# Designing a nanobody against ribosome-binding factor A

A phenylalanine in a loop, near a helix and a short strand, marks this site on ribosome-binding factor A from an unclassified Candidatus Omnitrophota bacterium. All structures and binding effects here are computational predictions, with no experimental measurement behind them.

Target sequence: MQGKRIERVATLVKHELGEALTKRLRDPRIGFVTVTEVKLSDDLKYAQVFYSVLGTDEEKQNTAKGLKKARGFLQHELAIALKLRLTPHLTFVLDSSLDQGMKIDRILKSIHEENTVEKQCLIP

Starting nanobody: QVQLQESGGGSVQAGGSLRLSCVASGSDFSIYVMDWYRQAPGKQRELVAGINPDGRTGYGDFVKGRFTISRDNAKNTVYLQMDSLKPEDTAVYYCAARPYPGSASDYIYWGHGTQVTVSS

Predicted complex (target, then binder):
Amino acid sequence: MQGKRIERVATLVKHELGEALTKRLRDPRIGFVTVTEVKLSDDLKYAQVFYSVLGTDEEKQNTAKGLKKARGFLQHELAIALKLRLTPHLTFVLDSSLDQGMKIDRILKSIHEENTVEKQCLIP
Amino acid sequence: QVQLQESGGGSVQAGGSLRLSCVASGSDFSIYVMDWYRQAPGKQRELVAGINPDGRTGYGDFVKGRFTISRDNAKNTVYLQMDSLKPEDTAVYYCAARPYPGSASDYIYWGHGTQVTVSS
């Protein structure tokens, strides 16, 4: 298994899950979710999806329940988007580190006085 | 590329209200997650509220129901209605746009910020 392929597929999974969560998932238990990281197994059969929730502990608990229930829907959305690939089984892991704003602060510091007039950039 | 301009900041006494606006220009506003952040002097910038393209919202615990985020995609505008303001809400408030809620590696576009000052 090549590490470059795993990284490319993980990036695609992260992107597609972010879009599905913002545009197509309709479960009212799912709160304001951000996918922070995706880790794939070497054989691409399993994906750990790290996420954060902006909200209360109850909203985090409800989101966890909703994501678990939505696993089939999200795997189906990935299958459509990735085409021709075996869809990895998704496991959702709450990433409480973003509740402190630390990753967001790092992203805010990504501005390099760029000439694009963009206010700031997001970087990992 | 997206350009963001905040307005609506100012000074208000405790218990008062302000409505912040952020107008986006450039790219398709409807695909972005829109956030409001704030930064008080000597403190880290913190996420206040966010709203997804589908209208789903989130708020920091400190908000406690006092603020409401909303969006008007036809006007390319996101709002933050701030009620029951407290002196600890004093900060520069920033509008931000990111292309989806899951990516920490994507660019965030930032506004210039608008000052909110709440006096006792």

Numbering runs sequentially along each chain and follows no antibody scheme. Edits are always to the binder, and each variant is compared with the parent, the best design so far.

1. How does Gly102 to His look for binding? This CDR3 glycine grazes the target's Gly18, Thr34 and Val35. Poor: predicted binding deteriorates, and no reliable pose emerges. In this parent, a ring may lack room beside the target's strand.

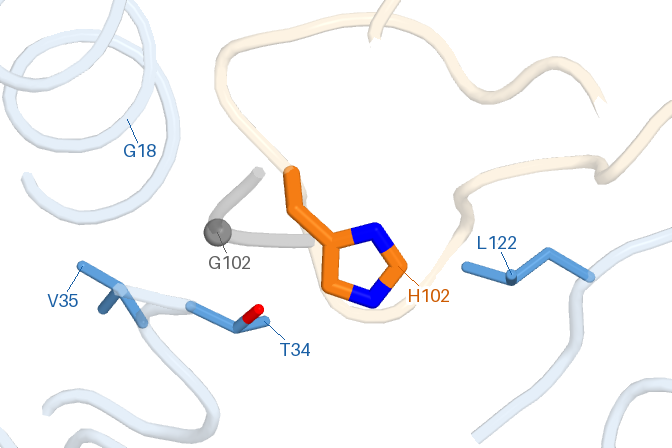
Gly102 to His on the parent's pose, near target Gly18, Thr34 and Val35, with the old residue gray, the new one orange and the target blue. In every panel, a dashed line is a polar contact in that particular model; only those that persist from model to model count as bonds in the text.

2. Do Ile51 to Phe, Tyr100 to Ser and Ser105 to Thr make a weaker binder? In CDR2, Ile51 brushes target Phe32; in CDR3, Tyr100 rests on target His15 and Ser105 has no steady partner. No, predicted binding is about the same, and the parent stays. The pose shifts: Phe51 remains peripheral, Ser100 only grazes target Glu19, and Thr105 hydrogen-bonds to target Lys14. Gains may offset losses.

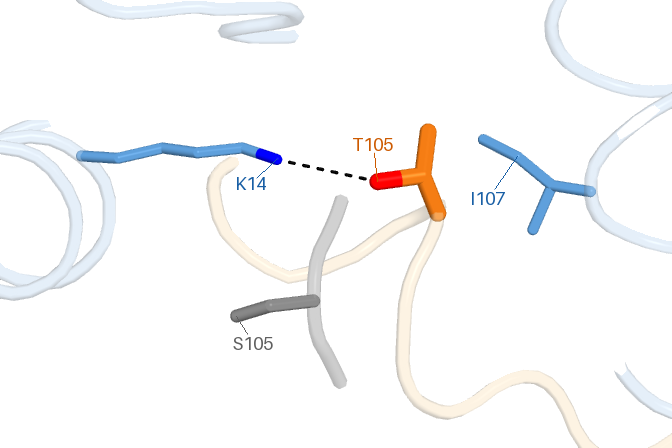
Ser105 to Thr on the new pose, with target Lys14 and Ile107.

3. Is affinity likely to rise or fall with Arg98 to Asn and Tyr100 to Gly? In CDR3, Arg98 lightly touches target Phe32 and Thr34, while Tyr100 lies against His15. It is predicted to fall sharply, with no dependable pose. Losing two large side chains may loosen the loop, though neither edit can be blamed alone.

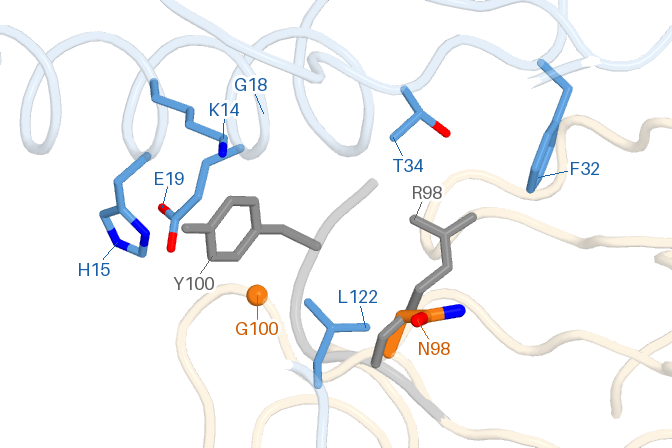
Arg98 to Asn and Tyr100 to Gly on the parent's pose, near target His15, Phe32 and Thr34.

4. Does Tyr59 to Ile do anything to binding? This CDR2 tyrosine skims the target's Leu54 and Gly55. Yes, it strengthens predicted binding, and this variant becomes the parent. Ile59 makes the same faint contacts, while the pose shifts and binder Ile108 leaves target Ile107. The contacts do not explain the gain.

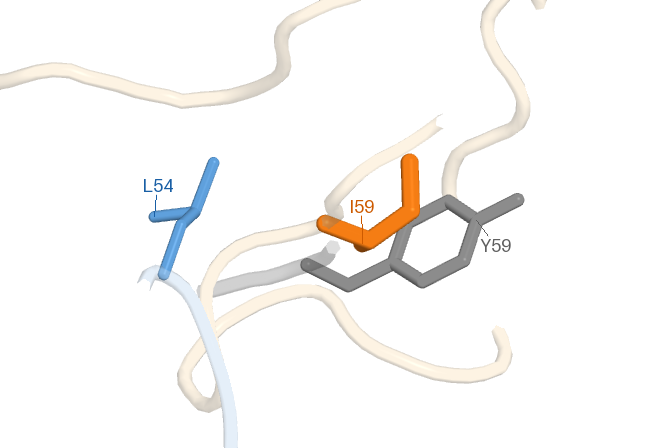
Tyr59 to Ile beside target Leu54.

5. Following Arg56 to Ser, Gly58 to Leu and Ile59 to Leu, how does the binder compare with the parent? In CDR2, Arg56 lies against target Thr22 and hydrogen-bonds to its backbone, Gly58 grazes Phe32 and Leu54, and Ile59 grazes Leu54 and Gly55. It is predicted to bind far worse, without a convincing pose. Serine probably cannot match arginine's reach, and Leu58 may crowd the interface.

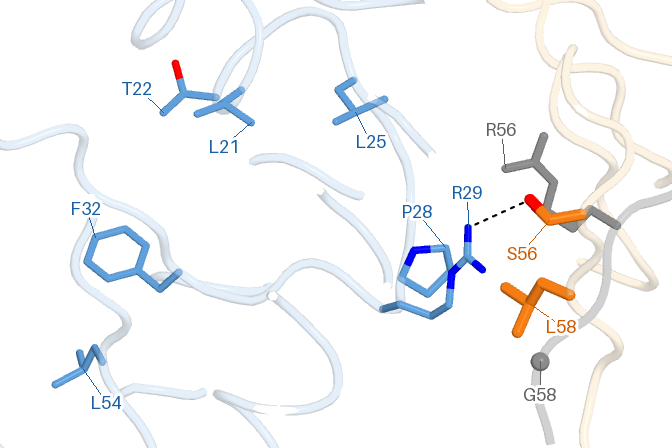
Arg56 to Ser and Gly58 to Leu, near target Thr22, Phe32 and Leu54.

6. How do Arg56 to Asn and Gly102 to Pro look for binding? Arg56 bonds to target Thr22's backbone, and Gly102 now shares a backbone hydrogen bond with target Val35. Very poor: predicted binding deteriorates greatly, and no pose is trustworthy. Asparagine is short and proline has no backbone NH to donate, so either bond could be lost.

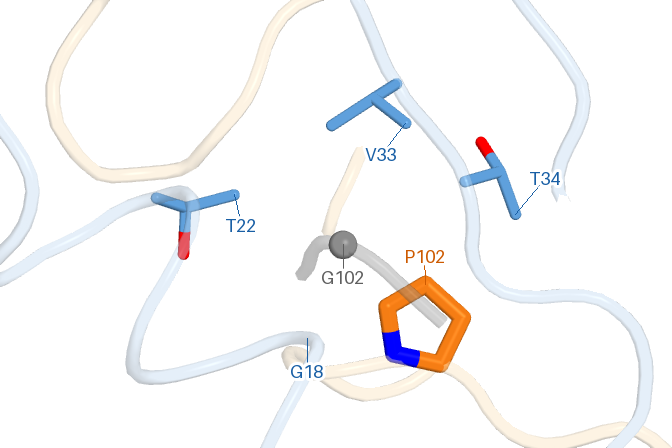
Gly102 to Pro on the parent's pose, near target Gly18, Val33 and Thr34.

7. Do Asp54 to Ile and Ile108 to Ala make a weaker binder? Asp54 in CDR2 just reaches target Thr22, and Ile108 in CDR3 has no lasting contact. No, a stronger one by prediction, and both edits carry forward. In a shifted pose, Ile54 nestles against target Thr22, Lys23 and Arg26, and binder Val33 and Pro53 gain packing, while Ala108 stays free. Isoleucine plausibly suits the carbon-rich stems of lysine and arginine, although the edits are not separated.

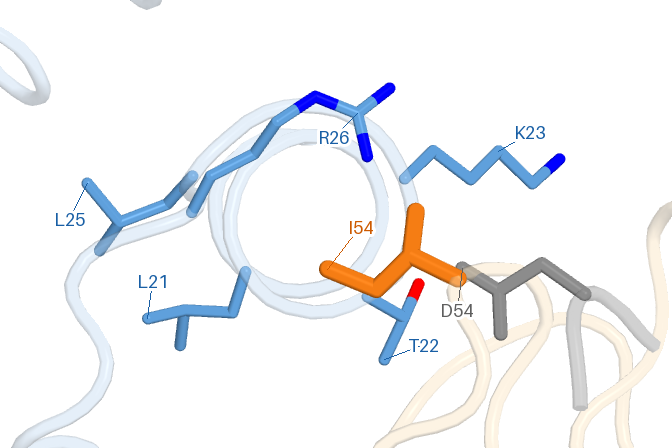
Asp54 to Ile among target Thr22, Lys23 and Arg26.

8. Is affinity likely to rise or fall with Gly50 to Phe, Gly102 to Leu and Tyr109 to Met? Gly50 in CDR2 skims target Phe32 and Leu54, Gly102 skims Thr34 and Val35, and Tyr109 in CDR3 has no regular partner. A steep fall is predicted, with no reliable pose. Bulk replacing either glycine may hold the surfaces apart.

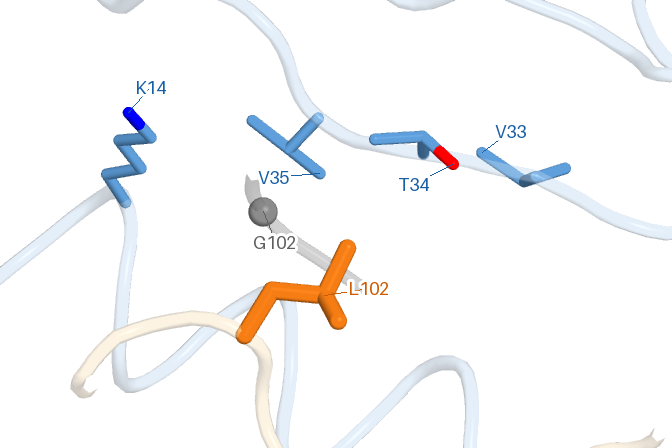
Gly102 to Leu on the parent's pose, near target Lys14, Thr34 and Val35.

9. Does Gly50 to Val alone do anything to binding? The glycine sits at the edge of contact with target Phe32 and Leu54. Yes, it greatly weakens predicted binding, and no credible pose remains. Even a modest side chain seems too much here.

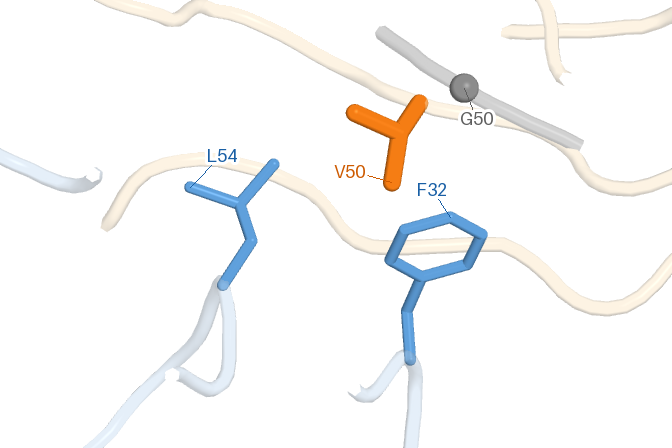
Gly50 to Val beside target Phe32 and Leu54.

10. Following Asp35 to Met, Ile54 to Ala and Ser103 to Gly, how does the binder compare with the parent? Asp35 in CDR1 brushes target Phe32, Ile54 lies against Thr22, Lys23 and Arg26, and Ser103 in CDR3 grazes Lys14, Thr34 and Val35. It is predicted to bind far worse, with no dependable pose. Losing isoleucine's packing is one possible cause, but the other edits may contribute.

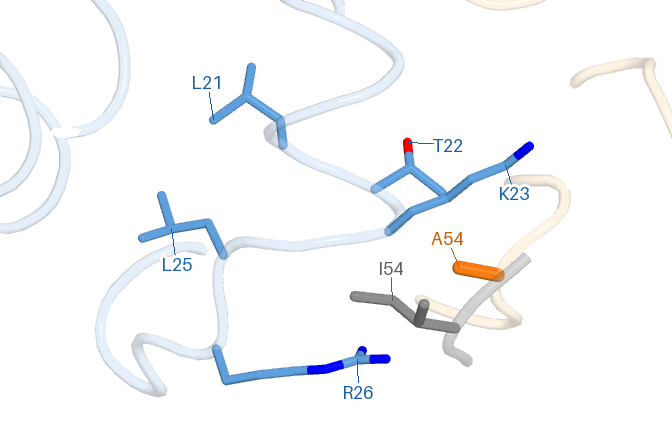
Ile54 to Ala, near target Thr22, Lys23 and Arg26.

11. How does Val33 to Leu look for binding? This CDR1 valine fits against target Thr22 and Phe32. Poor: predicted binding declines. Leucine only grazes both, and binder Asn52, Pro53 and Ile54 lose packing on the target's helix. The longer side chain probably props CDR2 away.

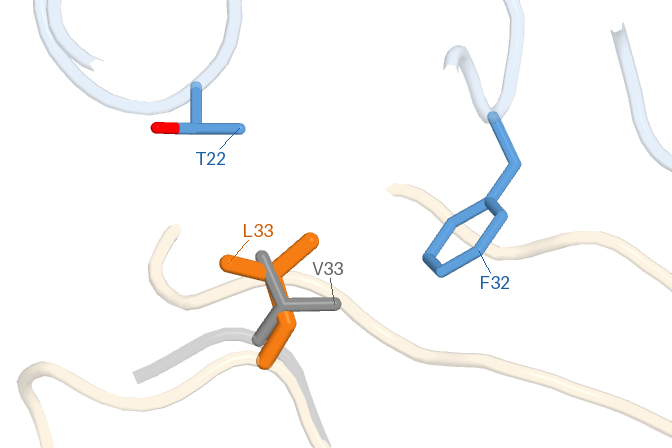
Val33 to Leu beside target Thr22 and Phe32.

12. Do Ile31 to Pro, Asn52 to His and Gly102 to His make a weaker binder? Ile31 in CDR1 brushes target Lys23, Asn52 in CDR2 rests on Thr22, and Gly102 skims Thr34 and Val35. No, the model predicts a stronger one, which becomes the parent. Pro31's backbone hydrogen-bonds to target Lys23. His52 fits against target Thr22, Phe32 and Val33 and bonds to Val33's backbone, while His102 lies on target Lys14 and His15. His102 alone fared worse in the first variant, so the altered surroundings and shifted pose may be what accommodate it.

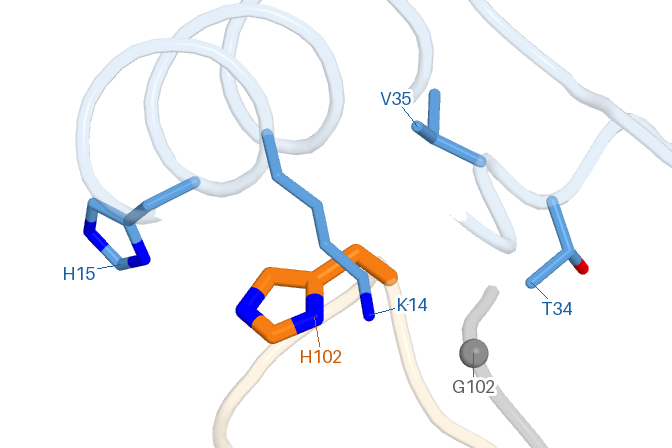
Gly102 to His among target Lys14, His15, Thr34 and Val35.

13. Is affinity likely to rise or fall with His52 to Thr and His102 to Tyr? His52 touches target Thr22, Phe32 and Val33, and His102 touches Lys14 and His15. It is predicted to fall. Tyr102 keeps both partners, but Thr52 loses target Val33 and its hydrogen bond. As the pose shifts, binder Ile54 also loses a backbone bond to target Thr22 and contact with Arg24. This suggests, without proving, that threonine is too short.

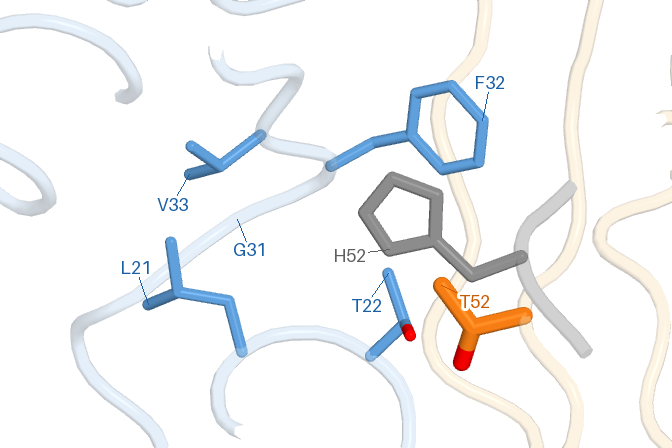
His52 to Thr, near target Thr22, Phe32 and Val33.

14. Does Gly50 to Leu do anything to binding? The glycine still skims target Phe32 and Leu54. Yes, it severely weakens predicted binding, leaving no reliable pose. As with valine, and possibly phenylalanine, there appears to be no space for the side chain.

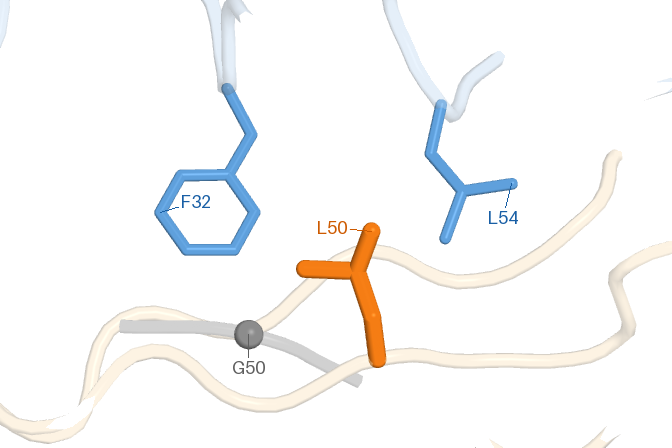
Gly50 to Leu beside target Phe32 and Leu54.

15. Following Ala104 to Asn, how does the binder compare with the parent? This CDR3 alanine just reaches target Met102. It is predicted to bind comparably, so the parent stays. In a shifted pose, Asn104 lies against target Lys14 and hydrogen-bonds to it. That bond may simply replace one with water.

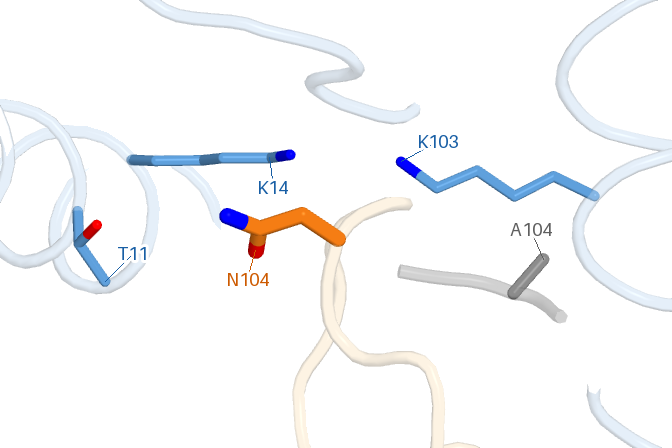
Ala104 to Asn on the new pose, with target Thr11, Lys14 and Lys103.

16. How do His52 to Asn and His102 to Gly look for binding? His52 spans target Thr22, Phe32 and Val33, while His102 covers Lys14 and His15. Poor: predicted binding deteriorates. Asn52 retains only Thr22, and Gly102 makes only glancing contacts. The pose shifts, and a new salt bridge from binder Asp106 to target Lys14 does not make up the loss. Since Pro31 remains, the histidines evidently contribute, though their shares are unresolved.

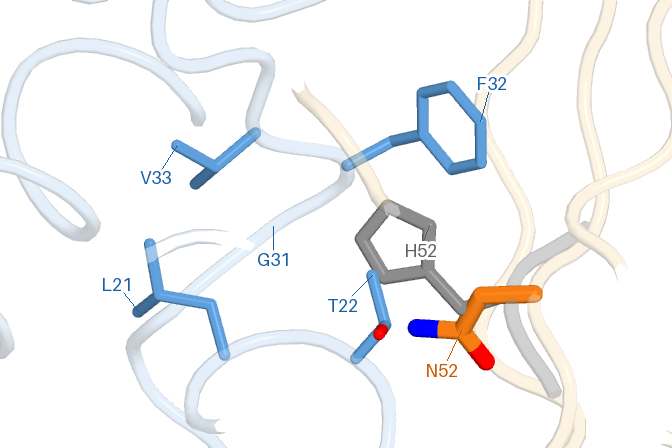
His52 to Asn, near target Thr22, Phe32 and Val33.

17. Does Pro101 to Leu make a weaker binder? This CDR3 proline sits against Gly18, Glu19 and Thr22 on the target's helix. Yes, a much weaker one by prediction. The pose shifts, and leucine keeps only Gly18. Proline's compact ring probably both fits the helix surface and holds the loop in shape.

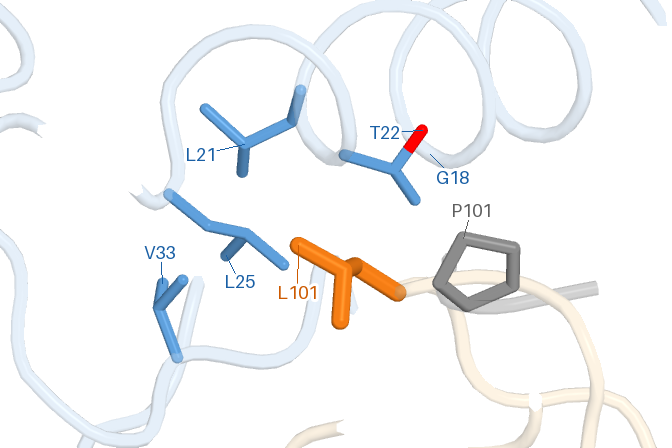
Pro101 to Leu on the new pose, near target Gly18, Leu21 and Thr22.

18. Is affinity likely to rise or fall with Pro53 to Asn? This CDR2 proline rests on target Thr22 and Lys23. It is predicted to fall. Asn53 keeps Lys23 and hydrogen-bonds to Thr22, but the pose shifts and binder Ile54 loses target Arg24. The new bond seems a poor trade for proline's packing and rigidity.

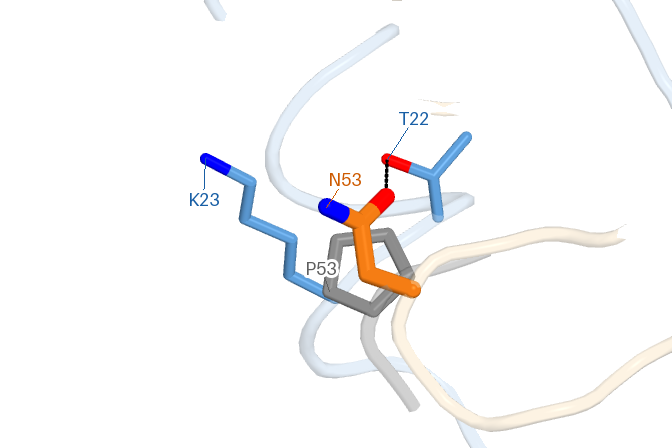
Pro53 to Asn beside target Thr22 and Lys23.

The best design overall is variant 12, predicted to bind far better than the start, with a confidently modelled interface. It carries Ile31 to Pro, Asn52 to His, Asp54 to Ile, Tyr59 to Ile, Gly102 to His and Ile108 to Ala.

Final sequence: QVQLQESGGGSVQAGGSLRLSCVASGSDFSPYVMDWYRQAPGKQRELVAGIHPIGRTGIGDFVKGRFTISRDNAKNTVYLQMDSLKPEDTAVYYCAARPYPHSASDYAYWGHGTQVTVSS

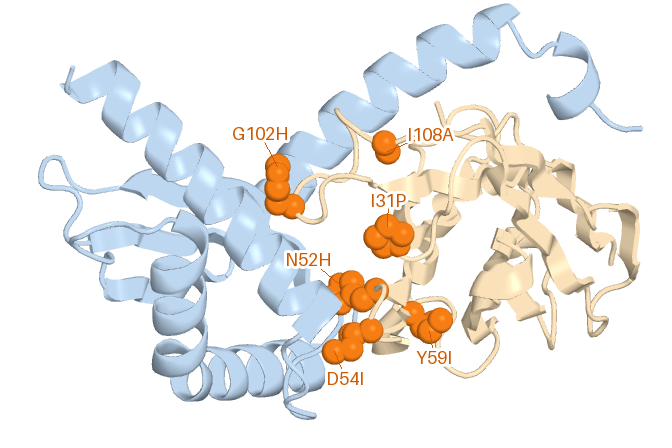
The final complex, with the target pale blue, the binder pale orange and side chains that differ from the start as orange spheres.

The predictions favor a close fit around the target's Thr22, Lys23 and Phe32. On the binder, that means compact Val33, rigid Pro53 and Pro101, and probably hydrophobic Ile54. They also favor the histidine pair, with His52 reaching the backbone of target Val33 and His102 covering target Lys14 and His15. Binder Arg56, never edited alone, supplies a long hydrogen-bond donor to the backbone of target Leu21, Leu25 and Ile30. At binder position 59, isoleucine is preferred to tyrosine for unclear reasons.

The predictions argue against adding bulk at binder Gly50, lengthening Val33, or replacing Pro53 or Pro101. Extra hydrogen bonds to target Lys14 bring no evident predicted gain, so they are not worth sacrificing close packing for.